The surface this minibinder covers is formed by a helix, the neighboring beta strands and nearby loops of RaiA, a ribosome-associated translation inhibitor from Pseudomonadaceae. The binder meets it with its third and fourth helices. Every structure and shift in binding described here is a computed prediction, not an observation.

Target sequence: MQILVNSNHSVDVTSSLEEHVKATVESELERFDDQLTRVEVHLNDENSGKSGPQDKRCQMEARVKGHEPISTSHKADSLNLAIDGCAEKLSHALAHALDKKLNHH

Starting binder, the first running best: SNYKKLNVEDFVIILGKLGGKVDKEIAKKIREKHIEILLKMKDGKISFLEFDEKNEEFAEEVQKYMGIAADKLSELDQFFFNTAFDMLERLDQ

Folding the sequences together gives this model.
């Protein structure tokens, strides 16, 4: 699968952050790799860099072969926690959608 | 190993680990309200994205009600999200 990382102007996507996102998504979604074309990751700081509780958000959209896209979102105190939670949510959503599809076909 | 069989006792244990003071009657009520949101998604009355949003709102309500620390909200959101799919597996049986 292809992994694309985007952010708004309030989040600086370093090489280290991008590598963490890709590693996390690859690890969480490994079993779906043959069914995914790409995963788009969007990182936001909802307080524009100001300190505040739960102010980092990650949104992920999975492009699935033969299925409409599946999106999840997670807000946390840090980008790493937001990425981890969002990827785990996406794994559960993909399992539900794709296991259900297989049972019907 | 029994993560797929989430019951009221599991809710008590997990909510207690997050710092909530939970009795079995409160945990049962929380679980019933959570199932109501989940059934709307299962029945196609709300989209998956709408479920994710309502699940986040539900986690915020439970956090405040239970006195769970605000920095545990992400874990609580994640718990409710993950348990929804375990419950779906049971409801489809």
């Amino acid at each position: 699968m292809q992994i694309l990382v985007n952010s708004n102007h309030s989040v600086d996507v370093t090489s280290s952050l991008e590598e963490h996102v890709k590693a996390t998504v690859e690890s969480e979604l490994e079993r779906f790799d043959d069914q995914l074309t790409r995963v788009e990751v969007h990182l936001n700081d909802e307080n524009s860099g100001k300190s505040g509780p739960q102010d980092k958000r990650c949104q992920m959209e999975a492009r699935v072969k033969g299925h409409e896209p599946i999106s999840t979102s997670h807000k946390a105190d840090s980008l790493n926690l937001a990425i981890d939670g969002c990827a785990e949510k996406l794994s559960h959503a993909l399992a539900h959608a794709l296991d259900k599809k297989l049972n019907h076909h | 190993s029994n993560y797929k069989k989430l019951n009221v006792e599991d809710f008590v244990i997990i909510l207690g680990k997050l710092g909530g003071k939970v009795d079995k009657e409160i945990a049962k009520k929380i679980r019933e309200k959570h199932i109501e949101i989940l059934l709307k998604m299962k029945d196609g009355k709300i989209s998956f994205l709408e479920f994710d949003e309502k699940n986040e709102e539900f986690a915020e309500e439970v956090q405040k009600y239970m006195g769970i620390a605000a920095d545990k909200l992400s874990e609580l959101d994640q718990f409710f999200f993950n348990t929804a799919f375990d419950m779906l597996e049971r409801l489809d049986q």

How does the Q78D mutant fare against the target compared with the running best? It is predicted to fare worse. Gln78, on the binder's fourth helix, rests against the target's Gly85 and Glu88. The mutant has no reliable modelled pose, so any explanation is tentative, but aspartate would bring a negative charge close to that glutamate.

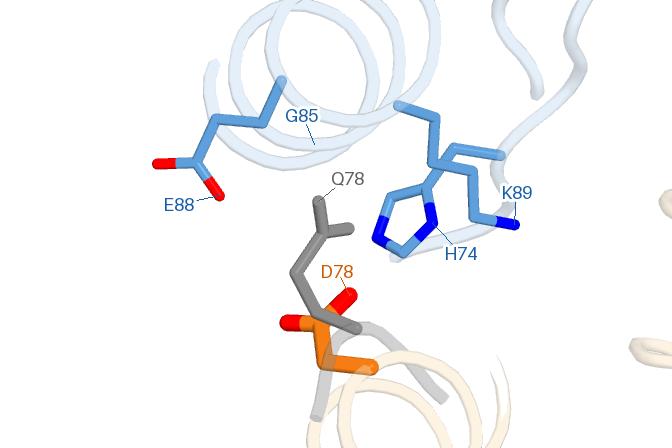
Q78D near the target's Gly85, Glu88 and Lys89, with the old side chain gray, the new one orange and target residues blue. In every panel, a dashed line is a polar contact in that particular model; a bond that most other predictions lack is treated as absent in the text.

How tightly does a mutant with S74A and Q78N bind? More weakly than the running best, by prediction, and again its pose is uncertain. Alanine lacks the hydroxyl with which the binder's Ser74 can hydrogen-bond to the backbone of target Lys75, and asparagine shortens the reach of position 78. Either could be responsible.

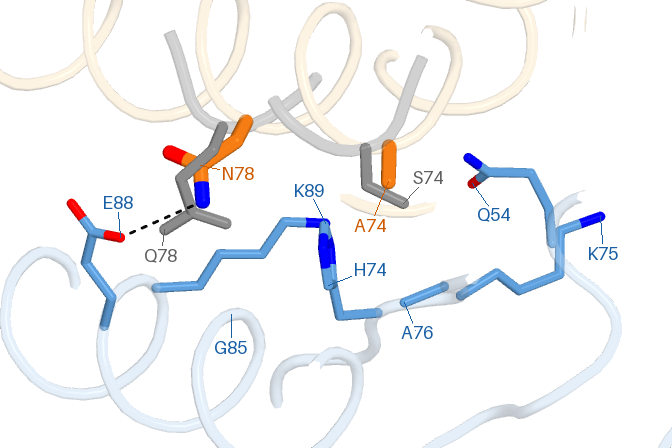
S74A and Q78N with the target's His74, Lys75, Gly85 and Glu88.

Suppose N82I is swapped in: is that an upgrade? Yes, a large predicted one. Asn82, on the fourth helix, hydrogen-bonds to the target's Glu88 and His92, whereas isoleucine packs against both. Binder Leu49 and Asp52 also gain packing on the target's strand. Covering this patch with hydrocarbon seems to be worth more than hydrogen bonds that water could equally supply. N82I enters the running best.

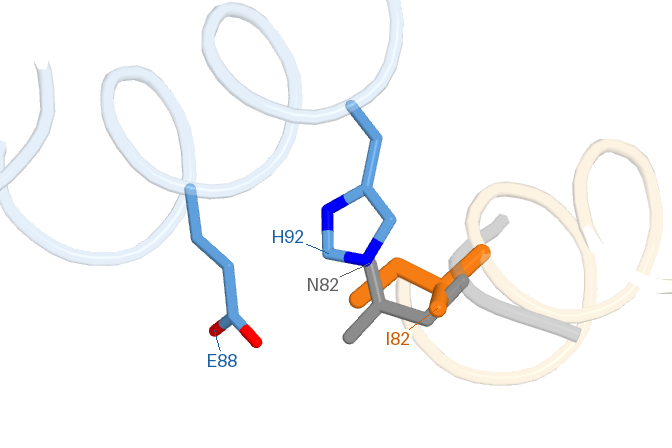
N82I beside the target's Glu88 and His92.

Is A70F worth making? Probably not, as binding is predicted to fall. The binder's Ala70 touches Pro53 in a target loop, and phenylalanine reaches Gln54 as well, but binder Leu49 loses contact with target Thr72. The bulky ring may disturb how the binder sits.

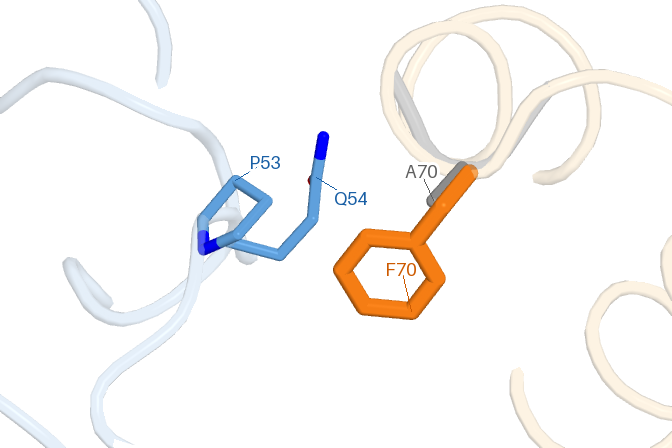
A70F beside the target's Pro53 and Gln54.

Does binding survive D71S, Q78L and E89D intact? Yes, and it is predicted to improve. Binder position 78 trades a hydrogen bond to target Glu88 for leucine packing on Gly85 and Lys89, a plausible fit because glycine leaves room for a neighbor's side chain. Ser71 makes a backbone hydrogen bond to target Gln54, which Asp71 only grazed, while position 89 has no lasting contact before or after. The credit cannot be divided, and all three changes are kept.

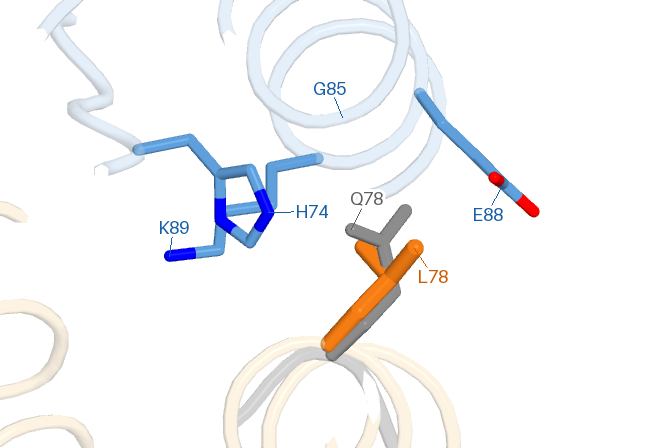
Q78L among the target's His74, Gly85, Glu88 and Lys89.

How does the mutant with S71N and L78N fare? Far worse than the running best, according to the prediction. Binder position 71 loses its backbone bond to target Gln54. Asn78 hydrogen-bonds to target Glu88 but gives up leucine's packing on Gly85 and Lys89. This fits a preference for nonpolar contact at 78, though both changes may contribute.

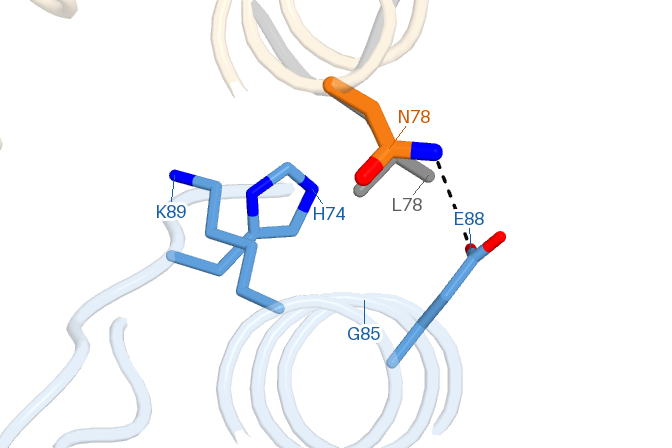
L78N among the target's His74, Gly85, Glu88 and Lys89.

How does N2K bind compared with the running best? Its predicted binding is about the same. Position 2 lies in a loop at the start of the binder, where neither asparagine nor lysine keeps contact with the target. The change is not adopted.

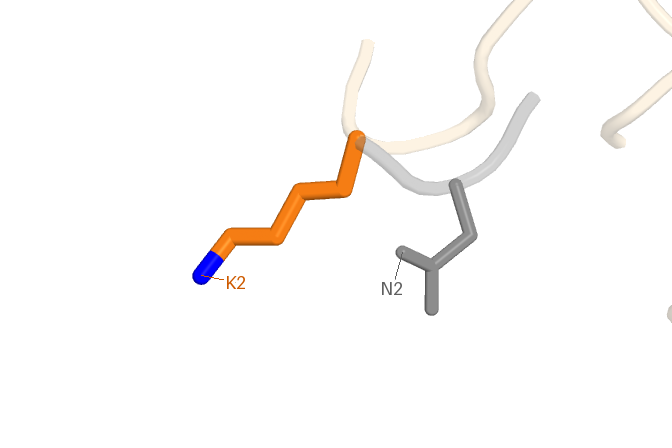
N2K, with the old binder laid onto the new pose and no target residue close enough to draw.

Would K72Y together with F85Y be an upgrade? No, a predicted downgrade. The binder's Lys72 only brushes target Gln54, and tyrosine finds no stable partner. Binder Phe85 lies against the target's His92, Ala93 and His96, but Tyr85 loses His92, and binder Asp77 stops packing on target His74. The added hydroxyl at 85 may be hard to accommodate, although it is not tested alone.

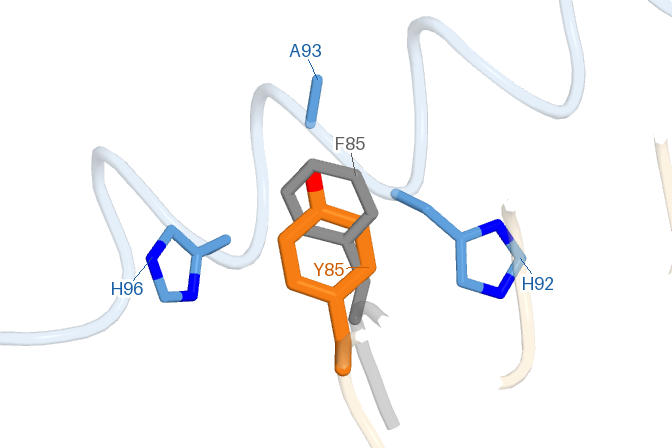
F85Y beside the target's His92, Ala93 and His96.

Is F85I worth a try? Probably, yes, since a gain in binding is predicted. Isoleucine keeps only target His92 from the ring's former partners, but binder Asp89 now hydrogen-bonds to target His96, and binder Asp52 packs on target Ser73. A smaller nonpolar side chain may let its neighbors settle more closely. F85I is carried forward.

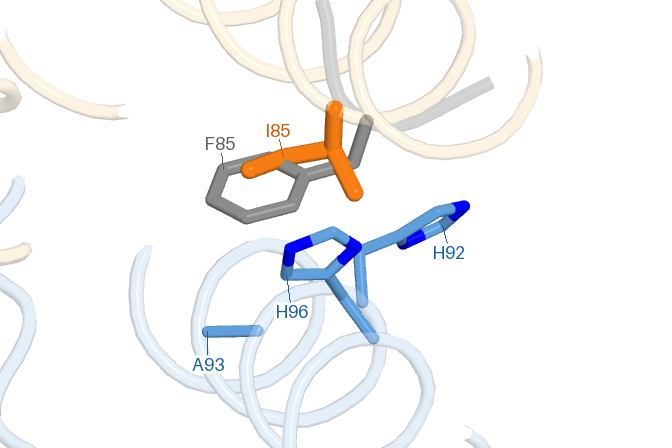
F85I beside the target's His92, Ala93 and His96.

Does binding come through D92N intact? Yes, it is predicted to be essentially unchanged. Asp92, near the binder's end, forms a salt bridge with target Lys100, while neutral asparagine scarcely reaches Lys100 or His96. An ion pair at the rim, probably well exposed to water, seems to add little. Asp92 stays.

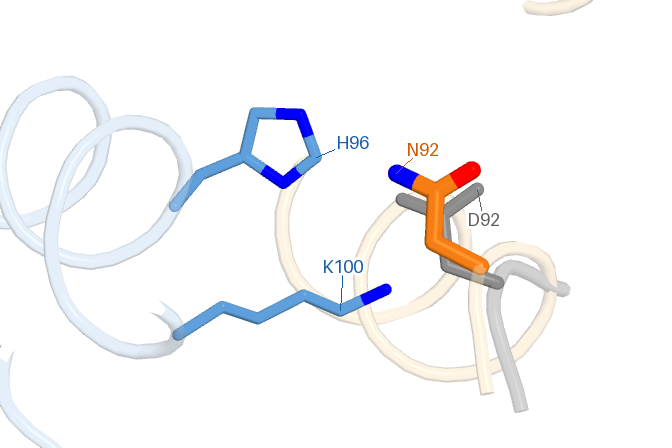
D92N near the target's His96 and Lys100.

How does the S74D mutant fare? About equally with the running best, in the prediction. The binder's Ser74 hydrogen-bonds to target His74 and the Lys75 backbone. Aspartate bonds to target Gln54 instead and keeps the packing on Ala76. One set of polar contacts apparently substitutes for another, and serine is retained.

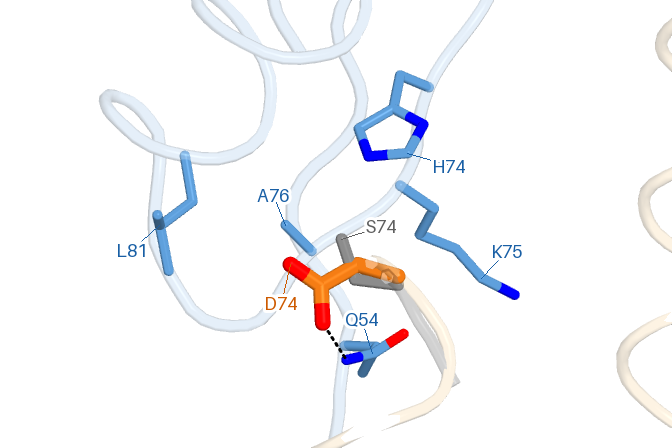
S74D among the target's Gln54, His74, Lys75 and Ala76.

How does a mutant carrying E60R, A70Q and F81Q bind? It is expected to bind far more weakly. On the binder's third helix, Glu60 pairs with target Lys75, so arginine turns attraction into likely repulsion. Gln70 loses alanine's backbone bond to target Gln54. Gln81 still touches target Lys89, but without an aromatic face to lay along it, and binder Asp52 loses its salt bridge to that lysine. Any of these could hurt.

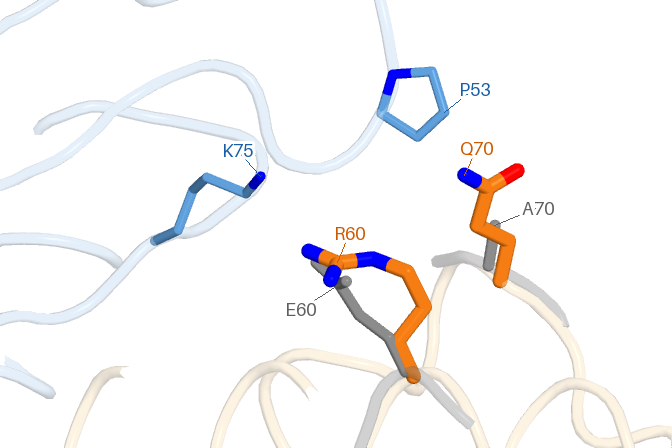
A70Q and E60R with the target's Pro53 and Lys75.

Suppose F81A, I82S and D92E go in together: is that an upgrade? No, a large predicted downgrade. Binder Ala81 offers target Lys89 much less surface than phenylalanine, and Ser82 hardly meets target His92, where isoleucine packed on both His92 and Glu88. The bridge from binder Asp52 to Lys89 also disappears. Glu92 preserves the bridge to target Lys100, so lost nonpolar bulk is the likelier cause.

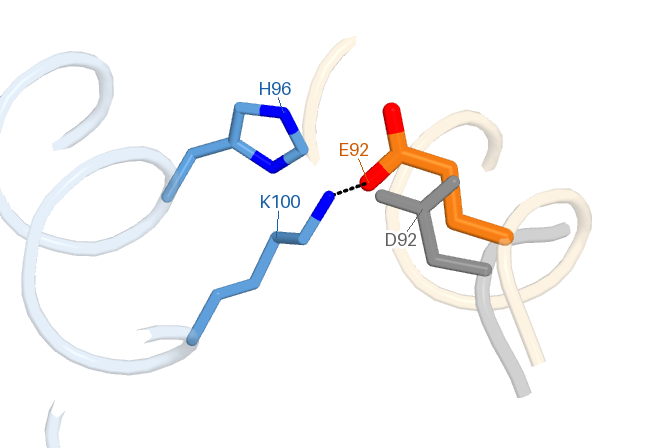
D92E near the target's His96 and Lys100.

Are D77E, F81S and L88T worth making together? Probably not, because weaker binding is predicted. Binder Glu77 keeps aspartate's salt bridge to target Lys89 and hydrogen-bonds to His74. Ser81 and Thr88 still touch the target's Lys89 and His96 respectively, but with smaller, more polar side chains. Binder Glu56 and Glu60 also lose their bridges to target Lys75. No single change can be blamed.

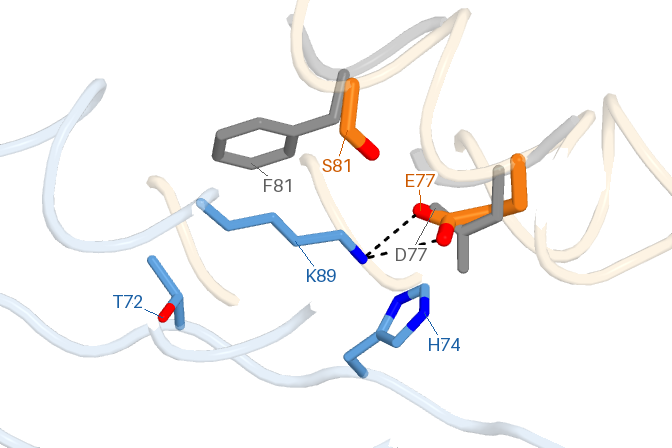
D77E and F81S with the target's Thr72, His74 and Lys89.

Does binding survive I85Q intact? No, it is predicted to weaken sharply. Glutamine packs on target His92 as isoleucine does, and even hydrogen-bonds to its backbone, while binder Leu49 loses target Ser71. The new bond probably fails to repay the cost of taking an amide out of water.

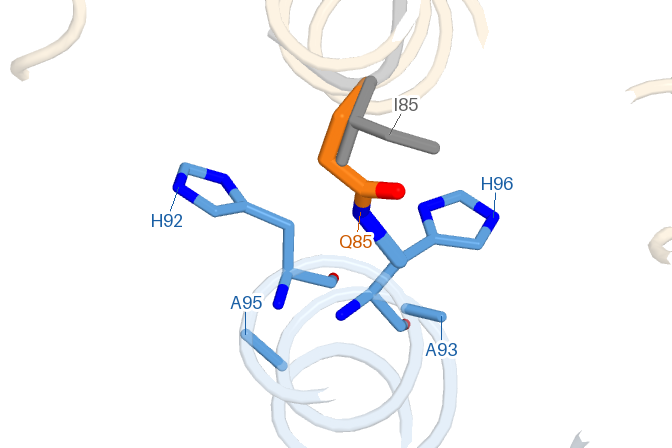
I85Q near the target's His92, Ala93 and His96.

How does D92Q fare against the running best? It is predicted to fare about equally and is not kept. Glutamine rests against target Lys100 without aspartate's salt bridge. As with asparagine, the charge at this binder position appears dispensable.

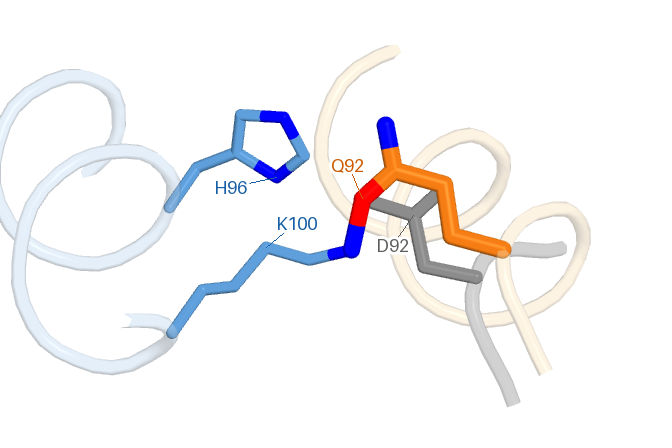
D92Q near the target's His96 and Lys100.

How tightly does the mutant with A70R, L78V and I85K bind? Far less tightly than the running best, by prediction. Binder Arg70 keeps target Pro53 but loses the backbone bond to Gln54. Valine at 78 falls short of leucine's packing on the target's Gly85 and Lys89. Lys85 moves from target His92 to His96, putting a charge where isoleucine sat. Several third-helix contacts vanish too, so the damage may be shared.

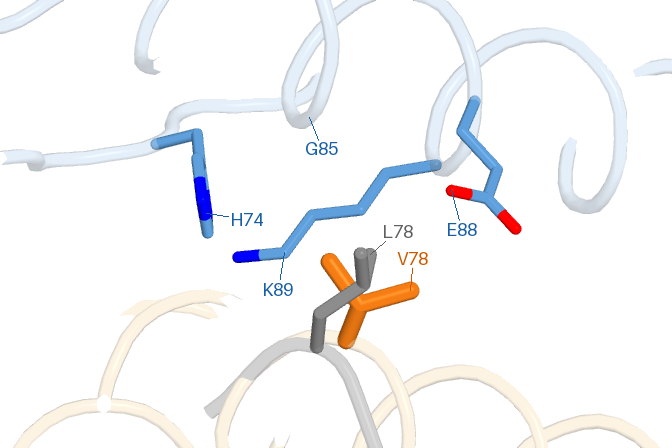
L78V among the target's His74, Gly85, Glu88 and Lys89.

Would R31Q with F48L be an upgrade? Yes, a predicted upgrade, and both changes are kept. Position 31, on the binder's second helix, has no persistent target contact either way. Phe48, on the third, packs on the target's Ile70, Ala93 and His96, whereas leucine only skims that area. The contacts do not explain the gain, and neither change is tested alone.

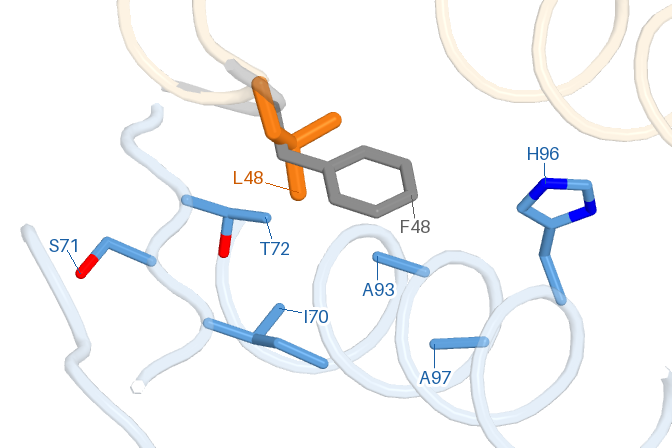
F48L near the target's Ile70, Thr72, Ala93 and His96.

Is L78P worth making? Probably not, as binding is predicted to fall steeply. Leucine's packing on the target's Gly85, Glu88 and Lys89 disappears and the pose shifts. Binder Leu49 and Ser74 also lose contacts with the target's strand. Proline lacks a backbone amide hydrogen and probably distorts the fourth helix.

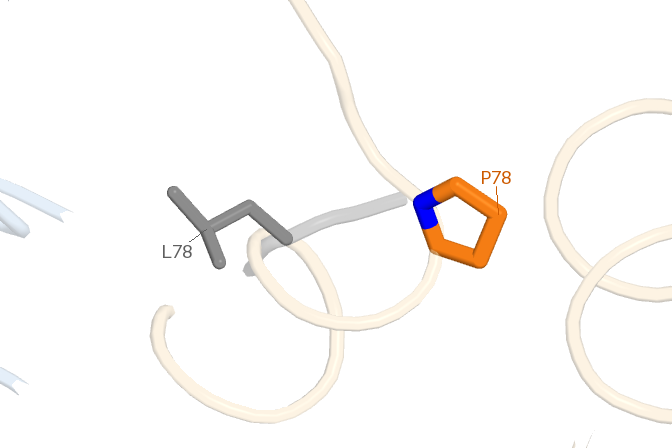
L78P, with the old binder laid onto the new pose and no target residue close enough to draw.

The best design overall carries R31Q, F48L, D71S, Q78L, N82I, F85I and E89D. It is predicted to bind far better than the starting binder, with a confidently modelled interface.

Final binder: SNYKKLNVEDFVIILGKLGGKVDKEIAKKIQEKHIEILLKMKDGKISLLEFDEKNEEFAEEVQKYMGIAASKLSELDLFFFITAIDMLDRLDQ

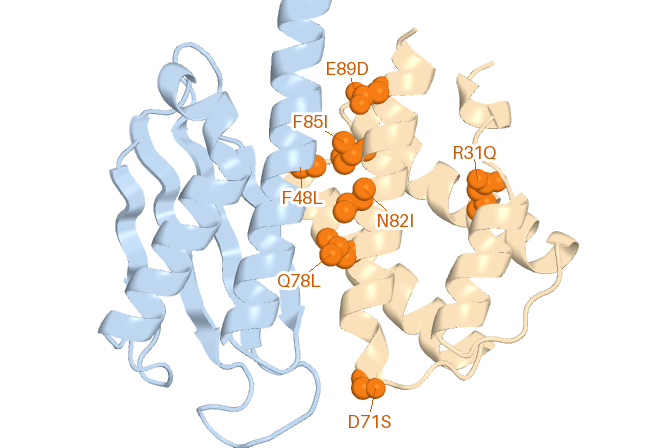
The final complex, with the target pale blue, the binder pale orange and side chains that differ from the start as orange spheres.

For this target, the predictions favor a nonpolar stripe on the binder's fourth helix, laid along the target's helix: Leu78 on Gly85, Glu88 and Lys89, Phe81 on Lys89, Ile82 on Glu88 and His92, and Ile85 on His92. Although most of these target residues are polar, their rings and carbon chains offer surfaces to pack against. The evidence is clearest for isoleucine at 82 and 85, while that for Leu78 and Phe81 comes mainly from combined changes.

Around the stripe, the favored design keeps acidic binder residues facing the target's basic ones, with Asp52 and Asp77 at Lys89, and Glu56 at Arg57 and Lys75. Binder Leu49 rests on the target's strand, and Leu88 and Asp89 meet target His96. Binder position 74 accepts serine or aspartate, and 92 tolerates neutral amides. The predictions argue against polar or undersized side chains in the stripe, even when they add a hydrogen bond, and against proline at 78, a bulky ring at 70 and, less certainly, a positive charge facing the target's Lys75.